# Designing a minibinder against an archaeal DUF424 domain-containing protein

The target was a DUF424 domain-containing protein from Archaea.

Target sequence: MYLKIHKKQGEAVVAACDRELLGKTLSEGEMEFEVLEKFYGGDLADISRLPAVICEATIANLIGNKVVEKAVEGGFVEKDKIIEIAGVKHAQVIVI

Starting binder: QKIKILEERKLKKRKKRKLKKLLKKLKKLLKKLKLYLRLKSKDRVIVLREIKQIVREILEEPEPSKEMRKRIQIMWIILQKKFAEENQ

The two are predicted to dock like this:
Amino acid sequence: MYLKIHKKQGEAVVAACDRELLGKTLSEGEMEFEVLEKFYGGDLADISRLPAVICEATIANLIGNKVVEKAVEGGFVEKDKIIEIAGVKHAQVIVI
Amino acid sequence: QKIKILEERKLKKRKKRKLKKLLKKLKKLLKKLKLYLRLKSKDRVIVLREIKQIVREILEEPEPSKEMRKRIQIMWIILQKKFAEENQ
């Protein structure tokens, strides 16, 4: 997975995506979503790191079937809260 | 028979109340979004945290349609990107 952590003013924003998705634009109807390298394009990391990274996050953006399924396995994301855009799973972890 | 009708009326009232609460949250979200987009610096984190709370509340409820959830989540990611890329 690609993984980038944006730490700013007490927020830790994690952007993680499946390897194959970086730099792609996902299109569904009138909706377009770009997997921007500036936001997601950090380290190429083993997916086993994802639980520890989510535990440190205040906001986590998870894009891709592998990344989202790993987060579900770890108990961070509920299956009924996952959305799909162009057949690709997306999930949010939000810590108040 | 009368018991079933009463229970159905109670369910309809609960659904209407939940929908009204959702509409209020969406209106509040739009107000905060407009404010966030006008801000440039230190005040954005306060508004971002308010938006974060509203987004979490909306996404935890069953009332939003799949399409509405997608639109809110995309908007939320755009705000996070703007927050992460801004100078202090």
């Amino acid at each position: 997975m690609y993984l980038k952590i944006h730490k700013k003013q007490g927020e830790a924003v994690v952007a993680a995506c499946d390897r194959e998705l970086l730099g792609k634009t996902l299109s569904e109807g009138e909706m377009e979503f770009e997997v921007l390298e500036k936001f997601y394009g950090g380290d190429l990391a083993d997916i086993s790191r994802l639980p520890a990274v989510i535990c440190e996050a205040t906001i986590a953006n998870l894009i891709g079937n592998k990344v989202v399924e790993k987060a579900v396995e770890g108990g961070f994301v509920e299956k009924d809260k996952i959305i799909e855009i162009a057949g690709v799973k997306h999930a949010q972890v939000i810590v108040i | 028979q009368k018991i079933k009708i009463l229970e159905e009326r109670k369910l309809k009232k609960r659904k209407k109340r939940k929908l009204k609460k959702l509409l209020k949250k969406l209106k509040k979200l739009l107000k905060k979004l407009k404010l966030y987009l006008r801000l440039k610096s230190k005040d954005r984190v306060i508004v971002l945290r308010e938006i974060k709370q509203i987004v979490r509340e909306i996404l935890e409820e069953p009332e939003p349609s799949k399409e509405m959830r997608k639109r809110i989540q995309i908007m939320w990611i755009i705000l996070q990107k703007k927050f992460a890329e801004e100078n202090q």

Nothing here was measured: every structure and every effect on binding is a computed prediction.

## Round 1: V55W, R56I

We began on the binder's second helix, where V55 grazed the target's I94 and R56 lay against I94 and I96. The edits V55W and R56I were predicted to impair binding severely. No reliable complex emerged. Tryptophan may have been too bulky here, but the two effects could not be separated.

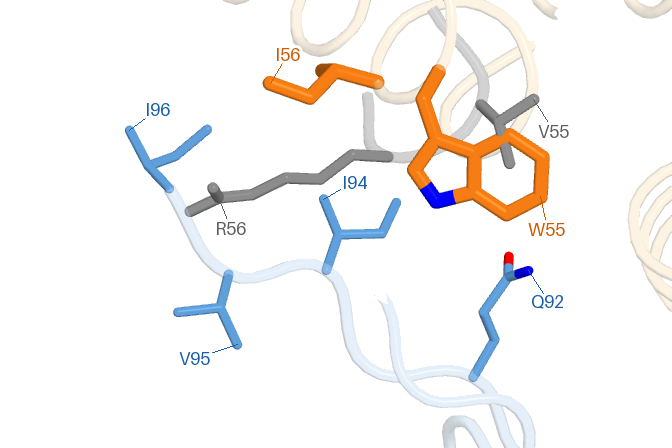
Binder edits V55W and R56I by target I94 and I96, with old side chains gray, new ones orange and target residues blue. Each close-up shows one of several predicted models, with close polar atoms joined by dashes; the text follows the consensus of the predictions, so the two can differ.

## Round 2: Q53H, R56Y, L59F, E85S

Binder Q53 rested on target I96 and R56 on I94 and I96, while binder L59 and E85 brushed target K81 and K38, respectively. Together, Q53H, R56Y, L59F and E85S were predicted to be strongly deleterious. The binder's placement became uncertain, leaving no contacts to explain the loss.

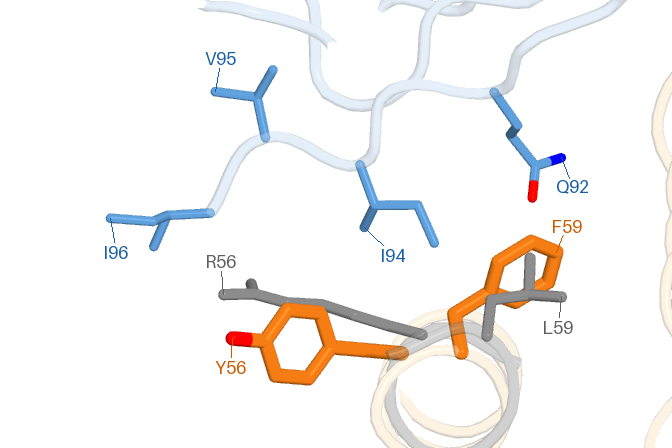
Binder edits R56Y and L59F near target I94, V95 and I96.

## Round 3: Q73S, N87Q

On the binder's third helix, Q73 met target I83, H90 and Q92; further along, N87 skimmed target K8. Q73S with N87Q was predicted to be neutral and was not kept. Serine hardly reached those partners and Q87 stayed marginal, suggesting that the Q73 side chain contributed little.

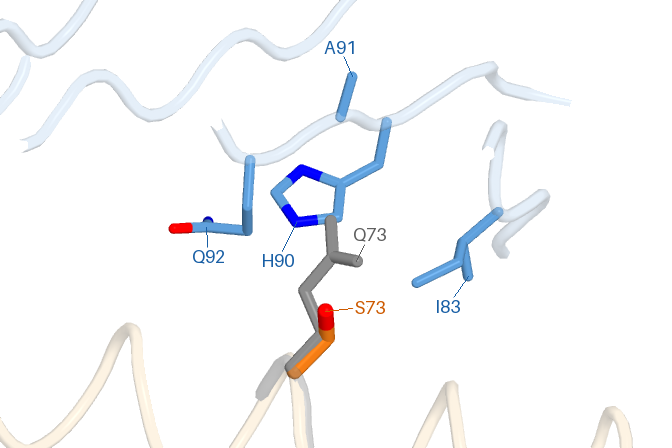
Binder edit Q73S beside target I83, H90 and Q92.

## Round 4: A84V

Binder A84 sat against target H6 and F39. A84V alone was predicted to boost binding, and this design became the current lead. Valine kept both partners and reached V13, probably filling hydrophobic space that alanine had left open. Binder I77 also gained target F39, although binder Q80 lost V13 and its hydrogen bond to Q92, and binder E86 lost a backbone hydrogen bond to K8.

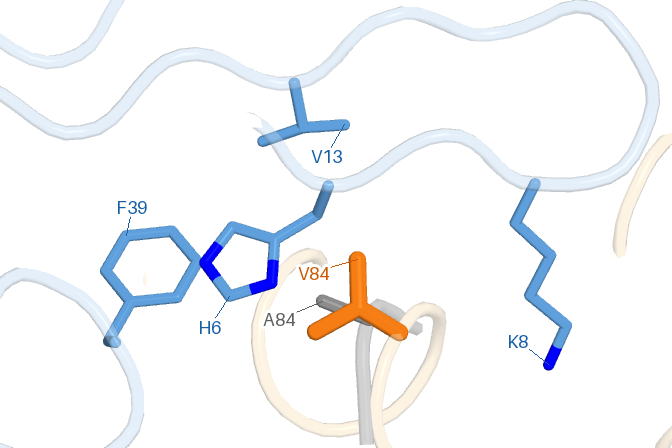
Binder edit A84V among target H6, V13 and F39.

## Round 5: V45L, K66Q

Binder V45 leaned on target Q9, whereas K66 had no lasting partner. V45L and K66Q were predicted to improve binding, and both joined the current lead. Leucine stayed on Q9, Q66 lightly met target I82 and I83, and binder Q80 regained target V13. These modest shifts did not reveal which edit helped.

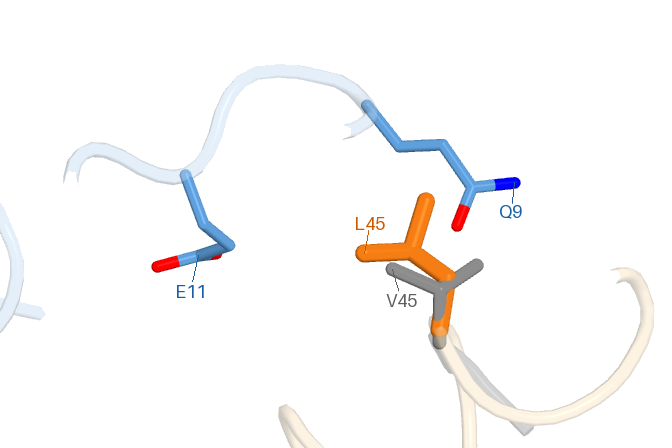
Binder edit V45L near target Q9 and E11.

## Round 6: S41T, R49F, L59M, E85L

Binder S41 hydrogen-bonded to target K8, and R49 formed a salt bridge with E11 and a hydrogen bond to the Q9 backbone. Binder L59 and E85 only grazed target K81 and K8, respectively. The set S41T, R49F, L59M and E85L was predicted to diminish binding sharply.

T41 had no steady partner, F49 scarcely reached E11, M59 stayed peripheral, and L85 settled against target K38. Losing polar bonds around the target's K8 to E11 turn was a plausible cause, though contacts shifted elsewhere too, and binder R69 came near the like-charged target K81.

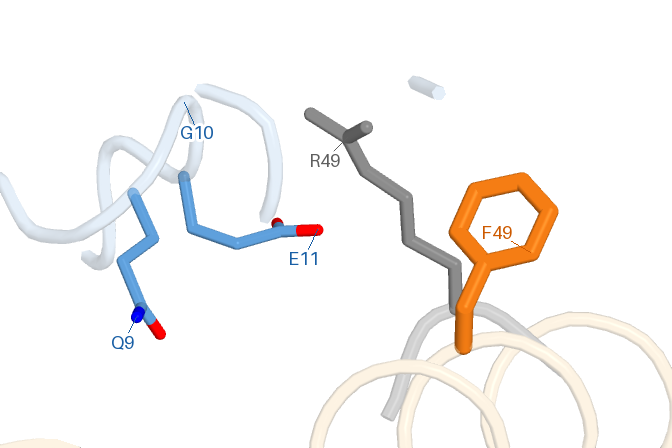
Binder edit R49F facing target Q9, G10 and E11.

## Round 7: I74V

Binder I74 contacted a hydrophobic patch formed by target M31, F33 and I85. Trimming it with I74V was predicted to be neutral, so isoleucine stayed. Valine lost I85 but held M31 and F33, which apparently sufficed.

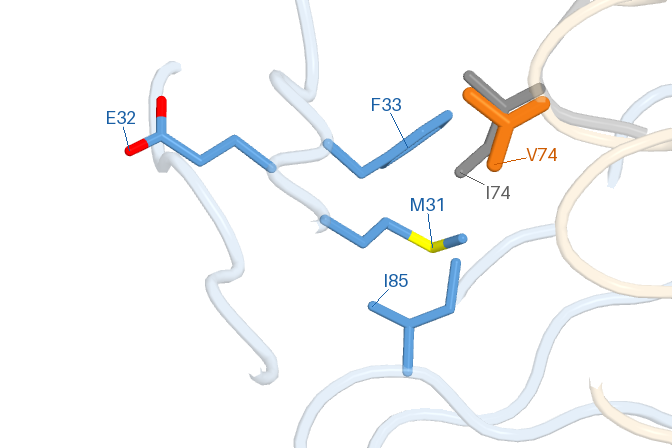
Binder edit I74V by target M31, F33 and I85.

## Round 8: V55F, R56E

We returned to binder V55, at the edge of target I94, and R56, across I94 and I96. V55F with R56E was predicted to be highly deleterious, and no dependable arrangement was found. As in round 1, an aromatic at 55 may have crowded the interface. Glutamate might also have been repelled by the target's terminal carboxylate at I96.

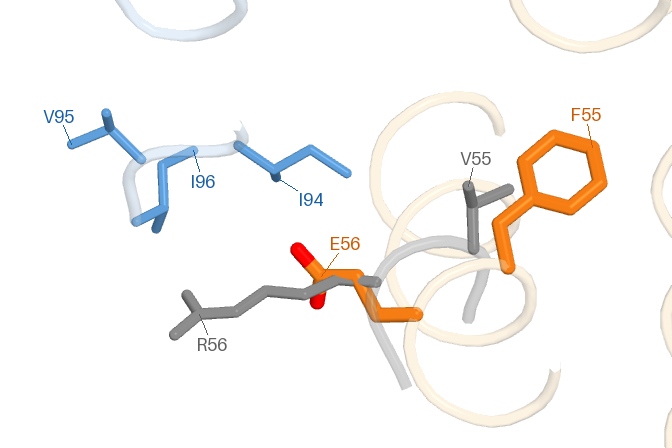
Binder edits V55F and R56E near target I94, V95 and I96.

## Round 9: R49K, R56Y, K70I, W76F

Here the edits were R49K, R56Y, K70I and W76F. Binder R49 bonded to target Q9 and E11, and R56 covered I94 and I96. K70 paired with target E28, hydrogen-bonded to the E84 backbone and lay along M31, I83 and I85. W76 covered target I59, Q92 and I94, hydrogen-bonding to Q92. The combination was predicted to leave binding about the same and was set aside.

K49 kept only a faint contact with E11, while Y56, I70 and F76 retained their positions' hydrophobic partners. Several polar bonds thus vanished at no net cost, though gains may have masked losses.

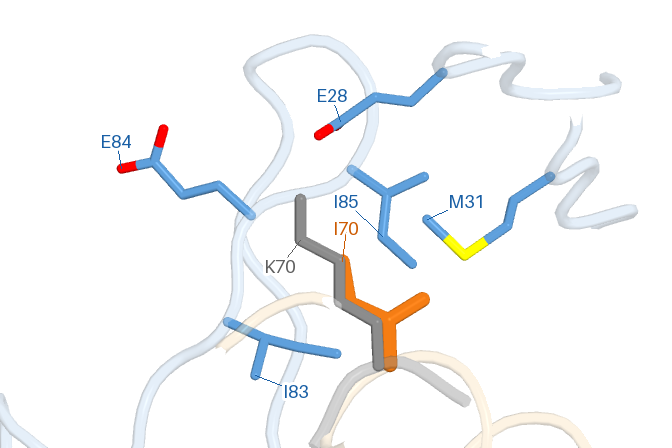
Binder edit K70I among target E28, M31, I83, E84 and I85.

## Round 10: K52R

Binder K52 lay across target I59, I94 and I96, formed a salt bridge with E11, and hydrogen-bonded to the backbones of T58 and V95. K52R was predicted to impair binding greatly.

Arginine kept the salt bridge and hydrophobic contacts, but its hydrogen bonding moved to the I96 backbone, and binder R49 lost its bond to target Q9. Charge alone was apparently not enough: lysine's compact tip probably fitted this site as the broad guanidinium group could not.

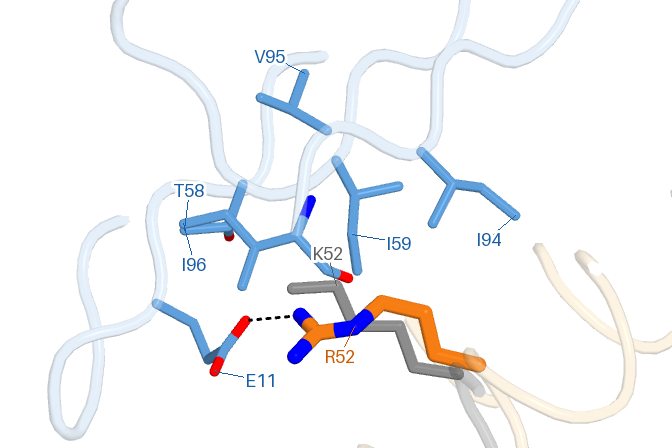
Binder edit K52R amid target E11, T58, I59, V95 and I96.

## Round 11: R49Y, K52M, K81I, F83Y

Binder R49 and K52 both paired with target E11. Binder K81 rested on target L36 and F39, and F83 lay along K8, Q9 and E11, its backbone bonded to K8. With R49Y, K52M, K81I and F83Y, binding was predicted to diminish drastically. The complex could not be modelled with confidence. Removing both charges facing E11, along with lysine's bonding tip, was a likely but unproven cause.

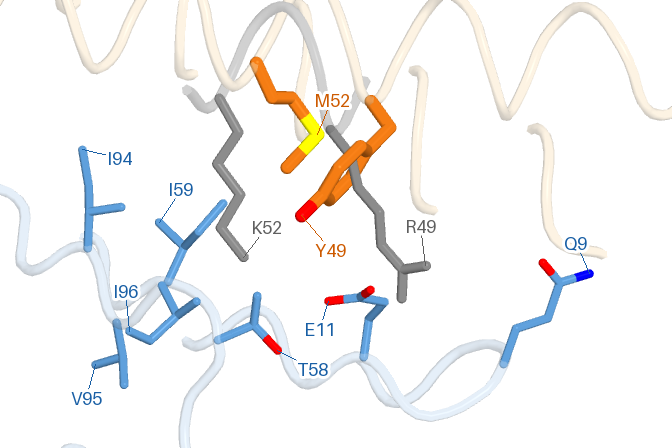
Binder edits R49Y and K52M near target Q9, E11, T58 and V95.

## Round 12: R56Y, W76F, I77T, K81Q

Binder R56 covered target I94 and I96, W76 met I59, Q92 and I94, I77 touched F33 and F39, and K81 touched L36 and F39. R56Y, W76F, I77T and K81Q were predicted to be beneficial, and all entered the current lead.

Y56 and Q81 kept their predecessors' partners, while F76 held I59 and I94 but released Q92. T77 stayed on F33 and hydrogen-bonded to target N61 and Q92, and binder Q73 and Q80 also gained bonds to Q92. A small hydroxyl-bearing residue plausibly suited this polar spot within a hydrophobic surface, although no edit was tested alone.

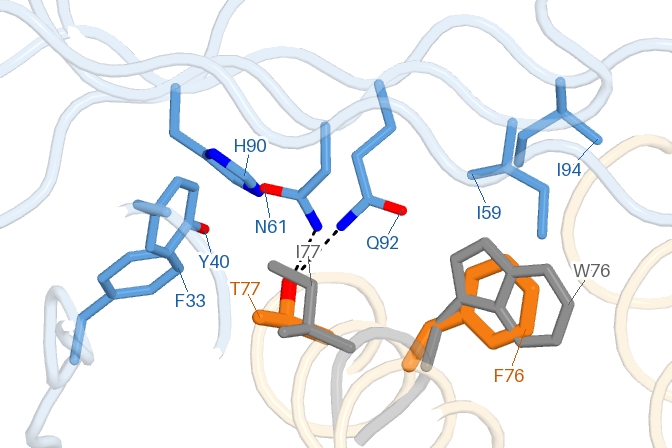
Binder edits I77T and W76F by target F33, I59, N61, Q92 and I94.

## Round 13: K70Q, F76V

Binder K70 engaged target E28, M31, I83 and the E84 backbone, while F76 covered I59 and I94. K70Q plus F76V was predicted to impair binding heavily, and no trustworthy complex remained. Since round 9 had tolerated replacing K70, the loss of the ring at 76 seemed the likelier cause.

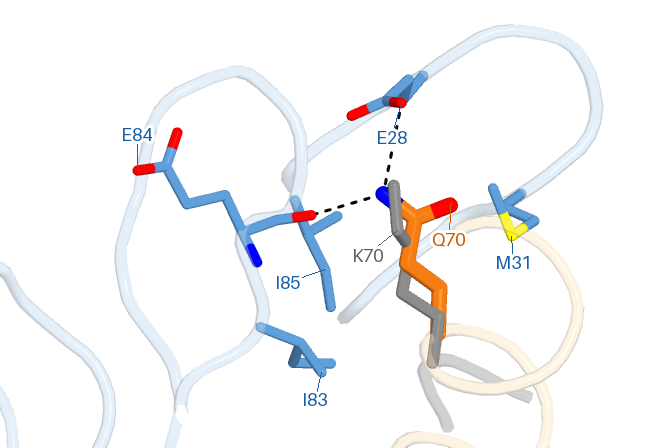
Binder edit K70Q near target E28, M31, I83 and E84.

## Round 14: Q73M

Binder Q73 touched target I83 and H90 and made a backbone hydrogen bond with Q92. Q73M was predicted to have little effect on binding and was not adopted. Methionine kept these contacts and added packing against A91 and Q92. As round 3 had suggested, this position seemed permissive.

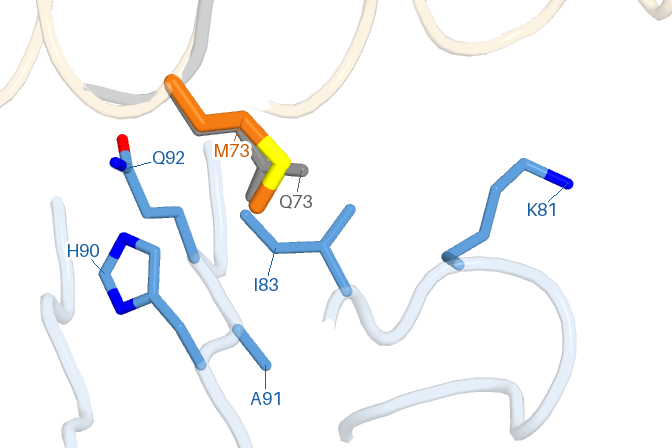
Binder edit Q73M beside target I83, H90, A91 and Q92.

## Round 15: K2P

K2, at the start of the binder's first helix, had no stable target contact. K2P was predicted to be neutral, and the current lead stood. Proline made no steady contact either, and helices often tolerate it in their first turn.

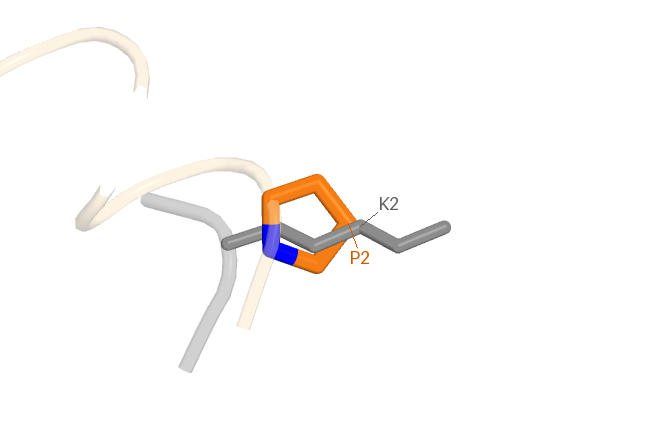
Binder edit K2P, with no target residue close enough to draw.

## Round 16: K70T

Binder K70 still bonded to target E28 and the E84 backbone while lying against M31 and I83. K70T was predicted to leave binding essentially unchanged, so lysine remained. Threonine gave up the polar bonds but contacted M31, I83 and I85. Like isoleucine earlier, it suggested that covering this patch could substitute for the salt bridge.

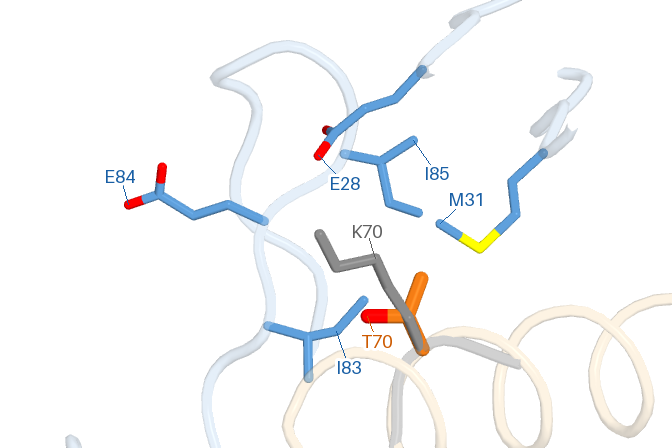
Binder edit K70T among target E28, M31, I83, E84 and I85.

## The resulting design and what the target wants

The best design came from round 12 and carried V45L, R56Y, K66Q, W76F, I77T, K81Q and A84V. With a confidently modelled interface, it was predicted to bind far better than the starting binder.

Final binder: QKIKILEERKLKKRKKRKLKKLLKKLKKLLKKLKLYLRLKSKDRLIVLREIKQIVYEILEEPEPSQEMRKRIQIMFTILQQKFVEENQ

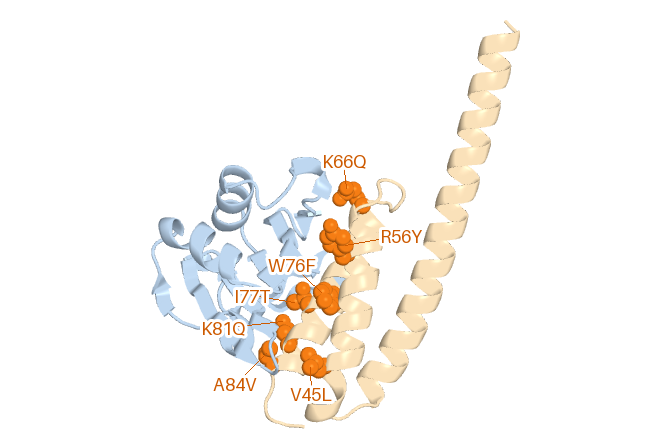
The whole final complex, with the target pale blue, the binder pale orange and side chains changed from the start as orange spheres.

On the binder's second helix, the predictions favored lysine at 52, bonding to target E11 and the nearby backbone. The best design supported it with S41, L45 and R49 along the target's K8 to E11 turn, and placed Y56 over I94 and I96.

On the third helix, they favored valine at 84 against target H6, V13 and F39. As a group, they also favored an aromatic at 76 over target I59 and I94, and polar T77 and Q80 bonding to N61 and Q92. Binder positions 70, 73 and 74 were more forgiving.

The clearest edit to avoid was K52R. More tentatively, because these came in combinations, the predictions argued against aromatics at binder positions 49 and 55, an acid at 56, and a small side chain at 76.